Student: The target is glutathione S-transferase from Rhodobacterales.

Target sequence: MTPYRLHYAPDNASLCVRLALLRAGAPFETALVDRRSRQQDSAAYRALNPNGLIPALETPDGPLFETGAILLWIADRHGAALAPGLDDDDRGRFLGWLFWLANTLHPALRIIFYPERHVAGDTGPLVARTRERIIAMLDLLEAEAPRLRPWLGAEGSSLLDCYLCPQLRWLALYPQGDTAWFDLTRWPTLHAVAEKMDTRPETAEAQRAEGLGPTPFSAPVLPNPPEGSPL

Starting minibinder: SVFPESELTPAEREFRRLARKARRYAQNARQVSPSEREKVRRFARKAREKRRAARRFLADTLRNGSPRGYERLLLILAEFQ

Computed backbone of the complex, before any changes:
Amino acid sequence: MTPYRLHYAPDNASLCVRLALLRAGAPFETALVDRRSRQQDSAAYRALNPNGLIPALETPDGPLFETGAILLWIADRHGAALAPGLDDDDRGRFLGWLFWLANTLHPALRIIFYPERHVAGDTGPLVARTRERIIAMLDLLEAEAPRLRPWLGAEGSSLLDCYLCPQLRWLALYPQGDTAWFDLTRWPTLHAVAEKMDTRPETAEAQRAEGLGPTPFSAPVLPNPPEGSPL
Amino acid sequence: SVFPESELTPAEREFRRLARKARRYAQNARQVSPSEREKVRRFARKAREKRRAARRFLADTLRNGSPRGYERLLLILAEFQ
Repeated sequence: MTPYRLHYAPDNASLCVRLALLRAGAPFETALVDRRSRQQDSAAYRALNPNGLIPALETPDGPLFETGAILLWIADRHGAALAPGLDDDDRGRFLGWLFWLANTLHPALRIIFYPERHVAGDTGPLVARTRERIIAMLDLLEAEAPRLRPWLGAEGSSLLDCYLCPQLRWLALYPQGDTAWFDLTRWPTLHAVAEKMDTRPETAEAQRAEGLGPTPFSAPVLPNPPEGSPL
Repeated sequence: SVFPESELTPAEREFRRLARKARRYAQNARQVSPSEREKVRRFARKAREKRRAARRFLADTLRNGSPRGYERLLLILAEFQ
């Protein structure tokens, strides 16, 4: 029996957790959350994540939610491959960028994916403004990335790339048909991070499990999952 | 541990922090995959830095302090050997 069960939908934030679990070599099971039938709204699912959001992770210590919290929880149990530990000089700066991914970048993506949840009527001005903010956010991360080595960068790795790379993927793909504003080649360091992630063993497994295509992070295509739906 | 945290002076707590970090960095350098070359190099470098700082701390204590203070630091250091 495995200690973990990941509740997931294809190409959702659960992908970040899948990548981290695989990199950690932590055995886990999956449980599909069927978005088309709105299973995330069920009482059973809300017992795992009261917000009705994906992901949730069942652990020996109980269910967890919030992608960033789950990632950190995994890293604290699976050592220095995923994050600097409590005694590491880099710990504080690392947490800052991990929470930035969760609190700054990811919410901005949700605004451009679901702008109708934020304003009534014309969503165009909100989307346009939010795209400008995302570009500025990525400009900032690109400038800071050299200082994050070895936790991010062309030769670096950590929870940061596990959370960043799926977001870069989603920016290139969603909302479908309205992604021409986003070009990852604008940020050569972030592009190199995504290219490196494409080559990792955990990505090969995620490609099979979620139908992510041949270059999931550096040149993504829409998912063709064996089960479930991203939307 | 030979001394509980409450029985350590602020200087002794800082020395213990250096020794703990040196050991942790050395352990991390050995435990991560050798293919994580940048992490291996960083952990090894940090371990050397913390060991060097701890050695300077010992030398300063011996030169300028009491033999008793030096002896206490050696006991603290032994915890991490």

All structures and binding effects discussed here are model predictions, not experimental findings.

What happens with arginine in place of Lys39, in the binder's second helix?

Tutor: The modelled interaction gets much weaker. In the starting design, our reference, Lys39 lies against the target's Pro150 and Trp151 and hydrogen-bonds to Ser157 and the Ala81 backbone. The mutant has no reliable predicted pose. Arginine keeps the charge, so its larger, flatter tip may be what fits poorly.

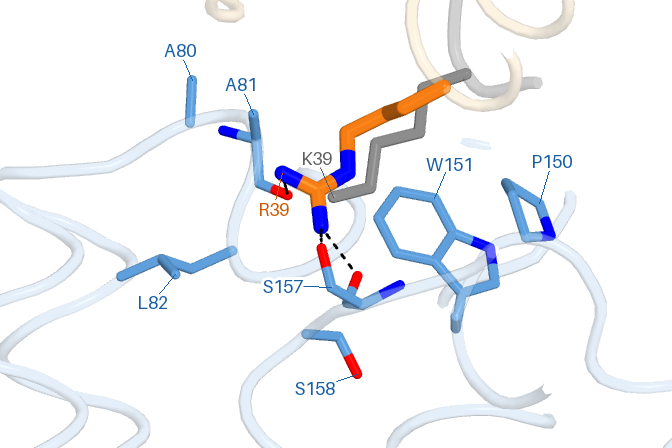
Arginine in place of binder Lys39 near target Ala81, Pro150, Trp151 and Ser157, with the old side chain gray, the new one orange and target residues blue. Only one of the repeated predictions is pictured each time, with dashes for its possible hydrogen bonds; the text goes by what most predictions agree on, which may be fewer bonds.

Student: And methionine in place of Lys21, in the binder's first helix?

Tutor: That is computed to be unfavorable. Lys21 rests against the target's Asp87 and forms a salt bridge with Asp89. Methionine still touches Asp87 but has no charge for the bridge, and the binder's Arg20 also loses its contact with Asp87.

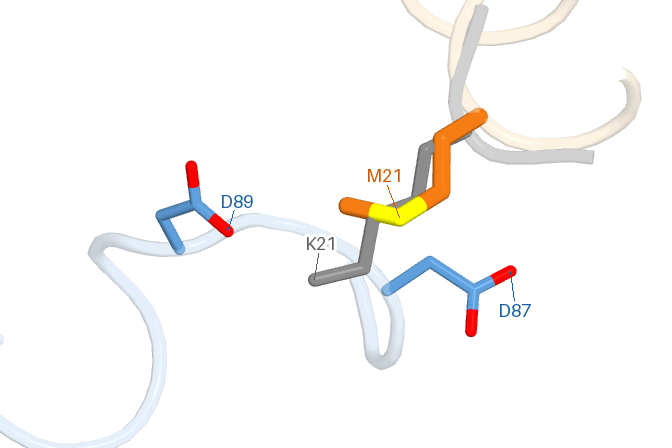
Methionine in place of binder Lys21, with target Asp87 and Asp89.

Student: What about histidine in place of Arg20, next door?

Tutor: This mutant is inferior by the score. Arg20 leans on the target's Asp87, and with histidine the binder cannot be placed with confidence. A shorter, mostly neutral side chain probably suits that acidic loop less well.

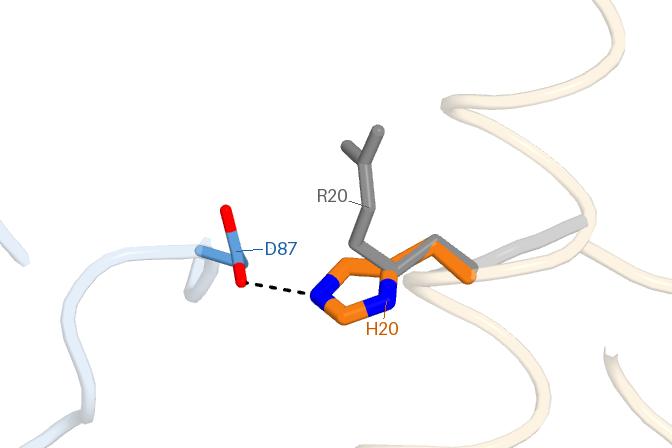
Histidine in place of binder Arg20, with target Asp87.

Student: How does glutamate in place of Arg68, in the binder's third helix, fare?

Tutor: The modelled interaction is essentially unchanged, and the reference stays. Neither side chain makes a lasting contact with the target, which likely explains why even a charge reversal is tolerated.

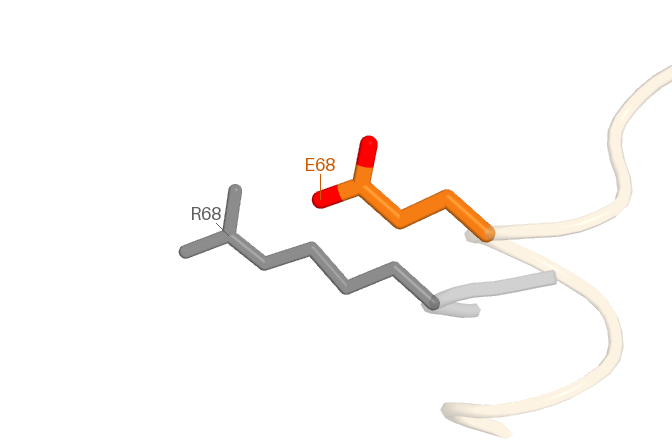
Glutamate in place of binder Arg68, with no target residue close enough to draw.

Student: What does proline in place of Arg42 do in the binder's second helix?

Tutor: It is computed to be strongly unfavorable. Arg42 forms salt bridges with the target's Asp88 and Asp90 and sits against Pro150. The mutant yields no dependable pose. Proline cannot make those bridges, and because it lacks a backbone amide hydrogen, it may also distort the helix.

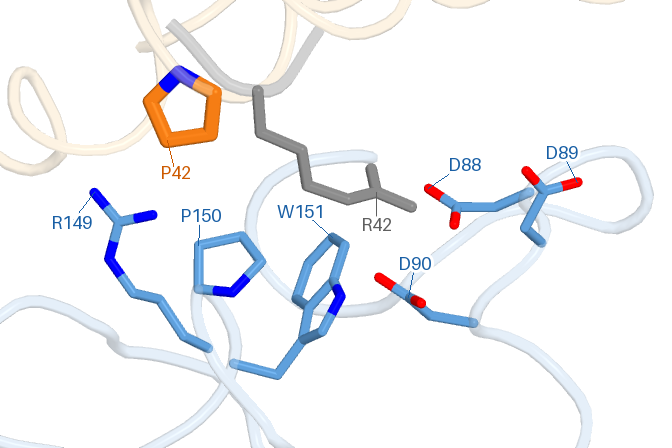
Proline in place of binder Arg42, with target Asp88, Asp90 and Pro150.

Student: Suppose the binder has arginine in place of Tyr25, in its first helix.

Tutor: Then the modelled interaction gets far weaker. Tyr25 lies against the target's Asp88 and hydrogen-bonds to it and to the Asp89 backbone. How the mutant would sit is uncertain. Arginine might seem a natural partner for aspartates, but the shape of the ring and the placement of its hydroxyl appear to matter more here than charge.

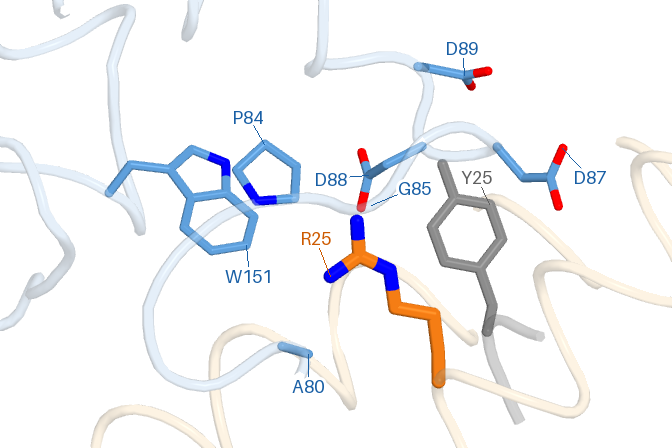
Arginine in place of binder Tyr25, overlaid on the reference pose, with target Asp87, Asp88 and Asp89.

Student: What comes of glutamine in place of the binder's Lys39?

Tutor: By the score, it is inferior to the reference. Glutamine can donate hydrogen bonds, but it is shorter and uncharged, and may not reproduce those that lysine makes with the target's Ala81 and Ser157. Without a trustworthy pose, that remains an inference.

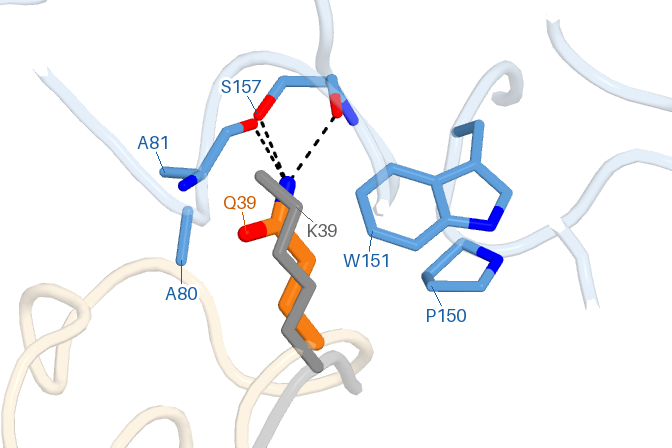
Glutamine in place of binder Lys39, with target Ala81, Trp151 and Ser157.

Student: And asparagine in place of Glu36, in the loop before the binder's second helix?

Tutor: The change is computed to be highly unfavorable. Glu36 makes a salt bridge with the target's Arg200 and a hydrogen bond with Ser157. The mutant's placement is unresolved, but neutral asparagine cannot form a salt bridge, which suggests that the negative charge helps anchor this loop.

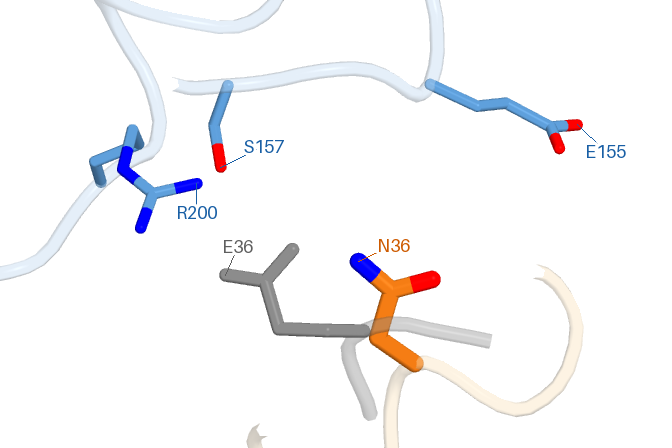
Asparagine in place of binder Glu36, overlaid on the reference pose, with target Glu155, Ser157 and Arg200.

Student: How about leucine in place of the binder's Lys21?

Tutor: That mutant is far inferior by the score. Leucine gives up the salt bridge to the target's Asp89 and brings a branched hydrocarbon to an acidic loop. No convincing pose emerges, so the contacts do not explain why it costs more than methionine.

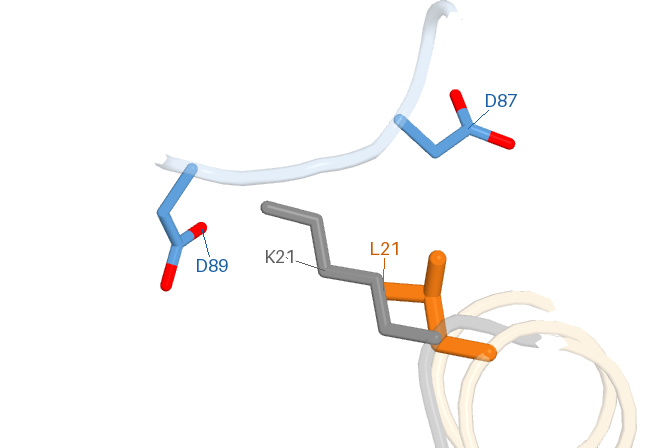
Leucine in place of binder Lys21, with target Asp87 and Asp89.

Student: What is the effect of leucine in place of Lys46, in the binder's second helix?

Tutor: The modelled interaction weakens. Lys46 lies along the target's Asp89 and pairs with its charge. Leucine offers only nonpolar surface, so the missing salt bridge is a plausible cause, though the mutant's pose is in doubt.

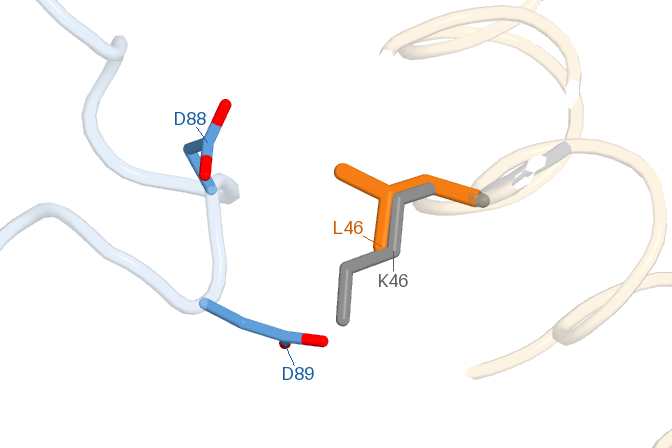
Leucine in place of binder Lys46, overlaid on the reference pose, with target Asp88 and Asp89.

Student: And leucine in place of the binder's Lys39?

Tutor: It is computed to be unfavorable, so the starting design is still the reference. Leucine could in principle cover the target's Pro150 and Trp151, but it cannot supply lysine's hydrogen bonds to Ala81 and Ser157, which this design seems to need. The prediction settles on no clear arrangement.

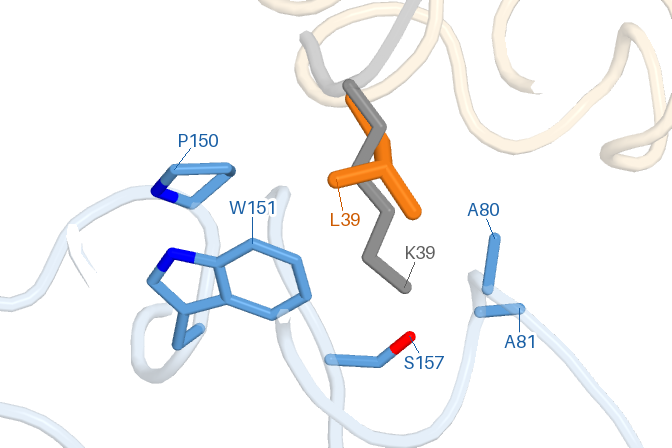
Leucine in place of binder Lys39, with target Ala81, Pro150, Trp151 and Ser157.

Student: What about tyrosine in place of the binder's Arg42?

Tutor: The modelled interaction gets much stronger, and this mutant becomes the reference. Tyrosine trades the salt bridges to the target's Asp88 and Asp90 for hydrogen bonds, keeps the contact with Pro150, and adds packing against Asp88 and Trp151. It probably suits a spot where acidic and nonpolar groups meet, offering a hydroxyl to the former and a ring to the latter.

Other contacts shift too. The binder's Glu36 gains a salt bridge with the target's Arg23. The binder's Lys39 loses its hydrogen bonds to the target's Ala81 and Ser157, gains one to the Gly156 backbone, and now sits close to the like charge of Arg23.

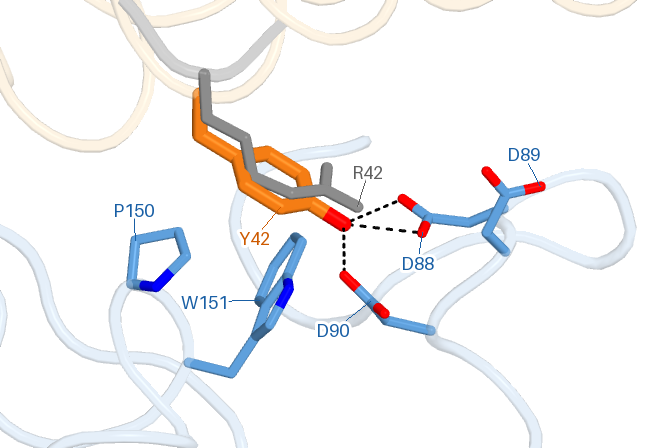
Tyrosine in place of binder Arg42, with target Asp88, Asp90, Pro150 and Trp151.

Student: With Tyr42 carried forward, how does asparagine in place of the binder's Lys21 do?

Tutor: It is about level by the score, and Lys21 stays. Asparagine only grazes the target's Asp87 and makes no salt bridge with Asp89, so that bridge seems dispensable here. A polar residue may suit this loop better than methionine or leucine, or Tyr42 may make the position more forgiving; these mutants cannot separate the two ideas. The binder's Lys39 also picks up a hydrogen bond to the target's Pro150 backbone.

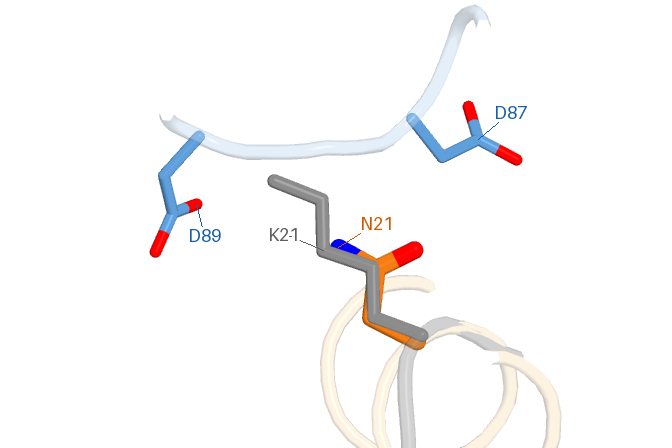
Asparagine in place of binder Lys21, with target Asp87 and Asp89.

Student: What follows from isoleucine in place of Phe43, in the binder's second helix?

Tutor: A much weaker modelled interaction. Phe43 nestles against the target's Ala80 and Trp151, whereas isoleucine keeps no consistent contact, probably because it lacks the ring's reach. Binder Lys21 also loses its packing against target Asp87, and binder Lys46 loses a salt bridge with target Asp90. A regained hydrogen bond from binder Lys39 to the target's Ala81 backbone evidently does not compensate.

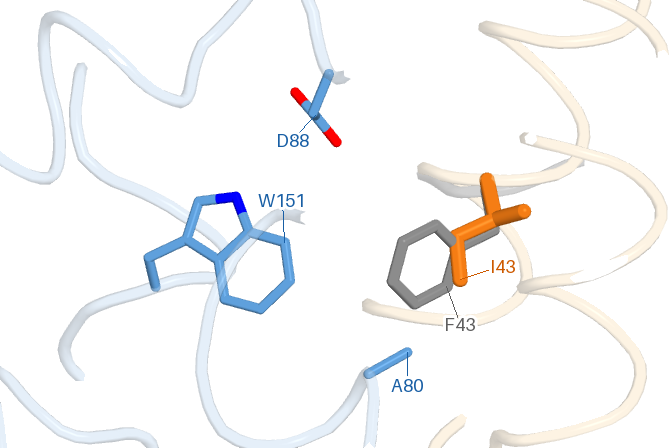
Isoleucine in place of binder Phe43, with target Ala80, Asp88 and Trp151.

Student: What does leucine in place of the binder's Lys39 do in this reference?

Tutor: Here it is computed to be favorable, and the mutant becomes the reference. Leucine keeps lysine's packing against the target's Ala81, Pro150 and Trp151. It gives up the hydrogen bond to the Gly156 backbone, but also removes a positive charge from beside Arg23.

The same change is unfavorable in the starting design. The likely difference is that, with Tyr42 present, lysine has already lost its original hydrogen bonds and faces repulsion, so replacing it costs less and gains more.

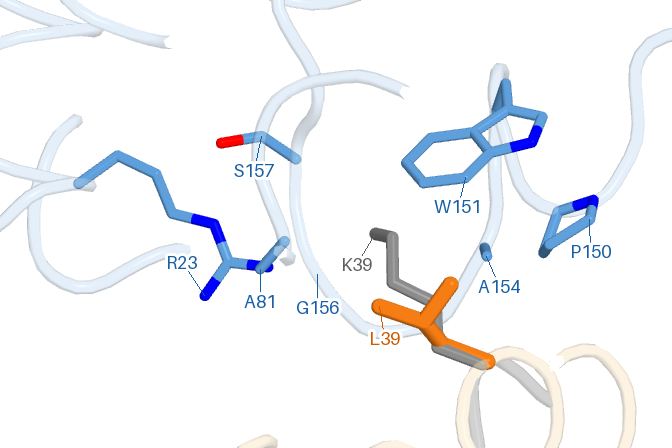
Leucine in place of binder Lys39, with target Arg23, Ala81, Pro150, Trp151 and Gly156.

Student: And aspartate in place of the binder's Glu36?

Tutor: That is computed to be roughly neutral, so Glu36 stays. Aspartate is shorter but keeps the salt bridge with the target's Arg23, and the binder's Val32 gains a contact with the target's Ala80. Together with the asparagine mutant, made on a different reference, this suggests that charge matters more than length here.

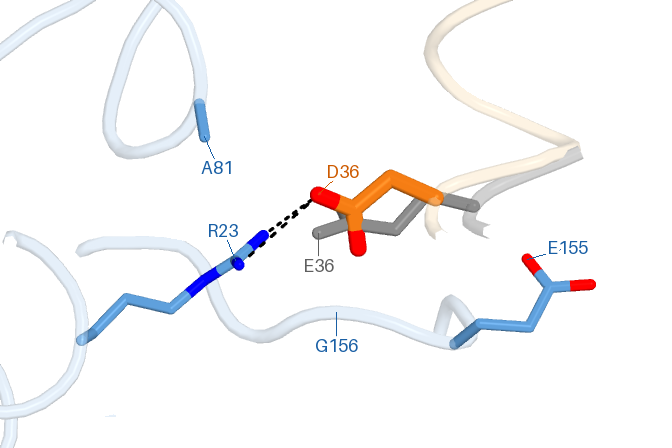
Aspartate in place of binder Glu36, with target Arg23, Ala81, Glu155 and Gly156.

Student: Which design comes out best overall?

Tutor: The one with tyrosine in place of Arg42 and leucine in place of Lys39. It is far superior to the start by the score, and its interface is predicted with confidence.

Final sequence: SVFPESELTPAEREFRRLARKARRYAQNARQVSPSERELVRYFARKAREKRRAARRFLADTLRNGSPRGYERLLLILAEFQ

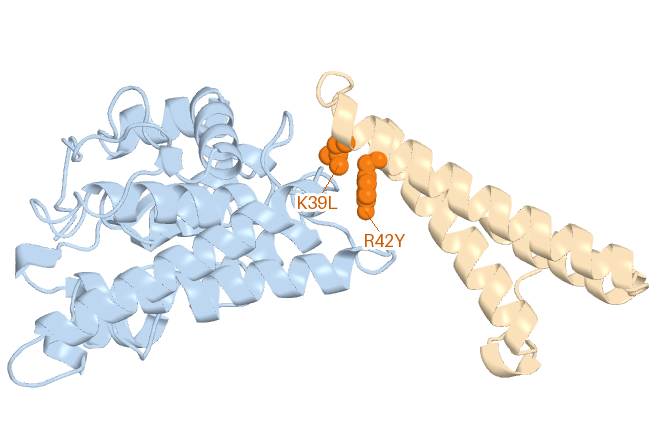
The whole final complex, with the target pale blue, the binder pale orange, and binder Leu39 and Tyr42 as orange spheres.

Student: So what does this target want from a binder?

Tutor: The predictions favor a nonpolar center with matching charges around it. The binder's Leu39, Tyr42 and Phe43 cover the target's Ala80, Ala81, Pro150 and Trp151, with aromatic rings preferred at 42 and 43, and leucine favored at 39 only once Tyr42 is present. The binder's Tyr25 and Tyr42 both pack against and hydrogen-bond to the target's acidic stretch from Asp87 to Asp90.

That stretch also forms salt bridges with the binder's Arg20, Lys21, Lys46 and Lys50, although position 21 tolerates asparagine alongside Tyr42, and position 50 is untested. Binder position 36 favors an acidic side chain, which pairs with the target's Arg23. The binder's Glu38, also untested, pairs with the target's Arg149.

The predictions argue against proline at binder position 42, arginine or glutamine at 39, histidine at 20, nonpolar residues at 21 or 46, and removing the charge at 36 or the rings at 25 and 43. Most of those warnings come from the starting design, and position 39 shows that a preference can reverse when a neighbor changes.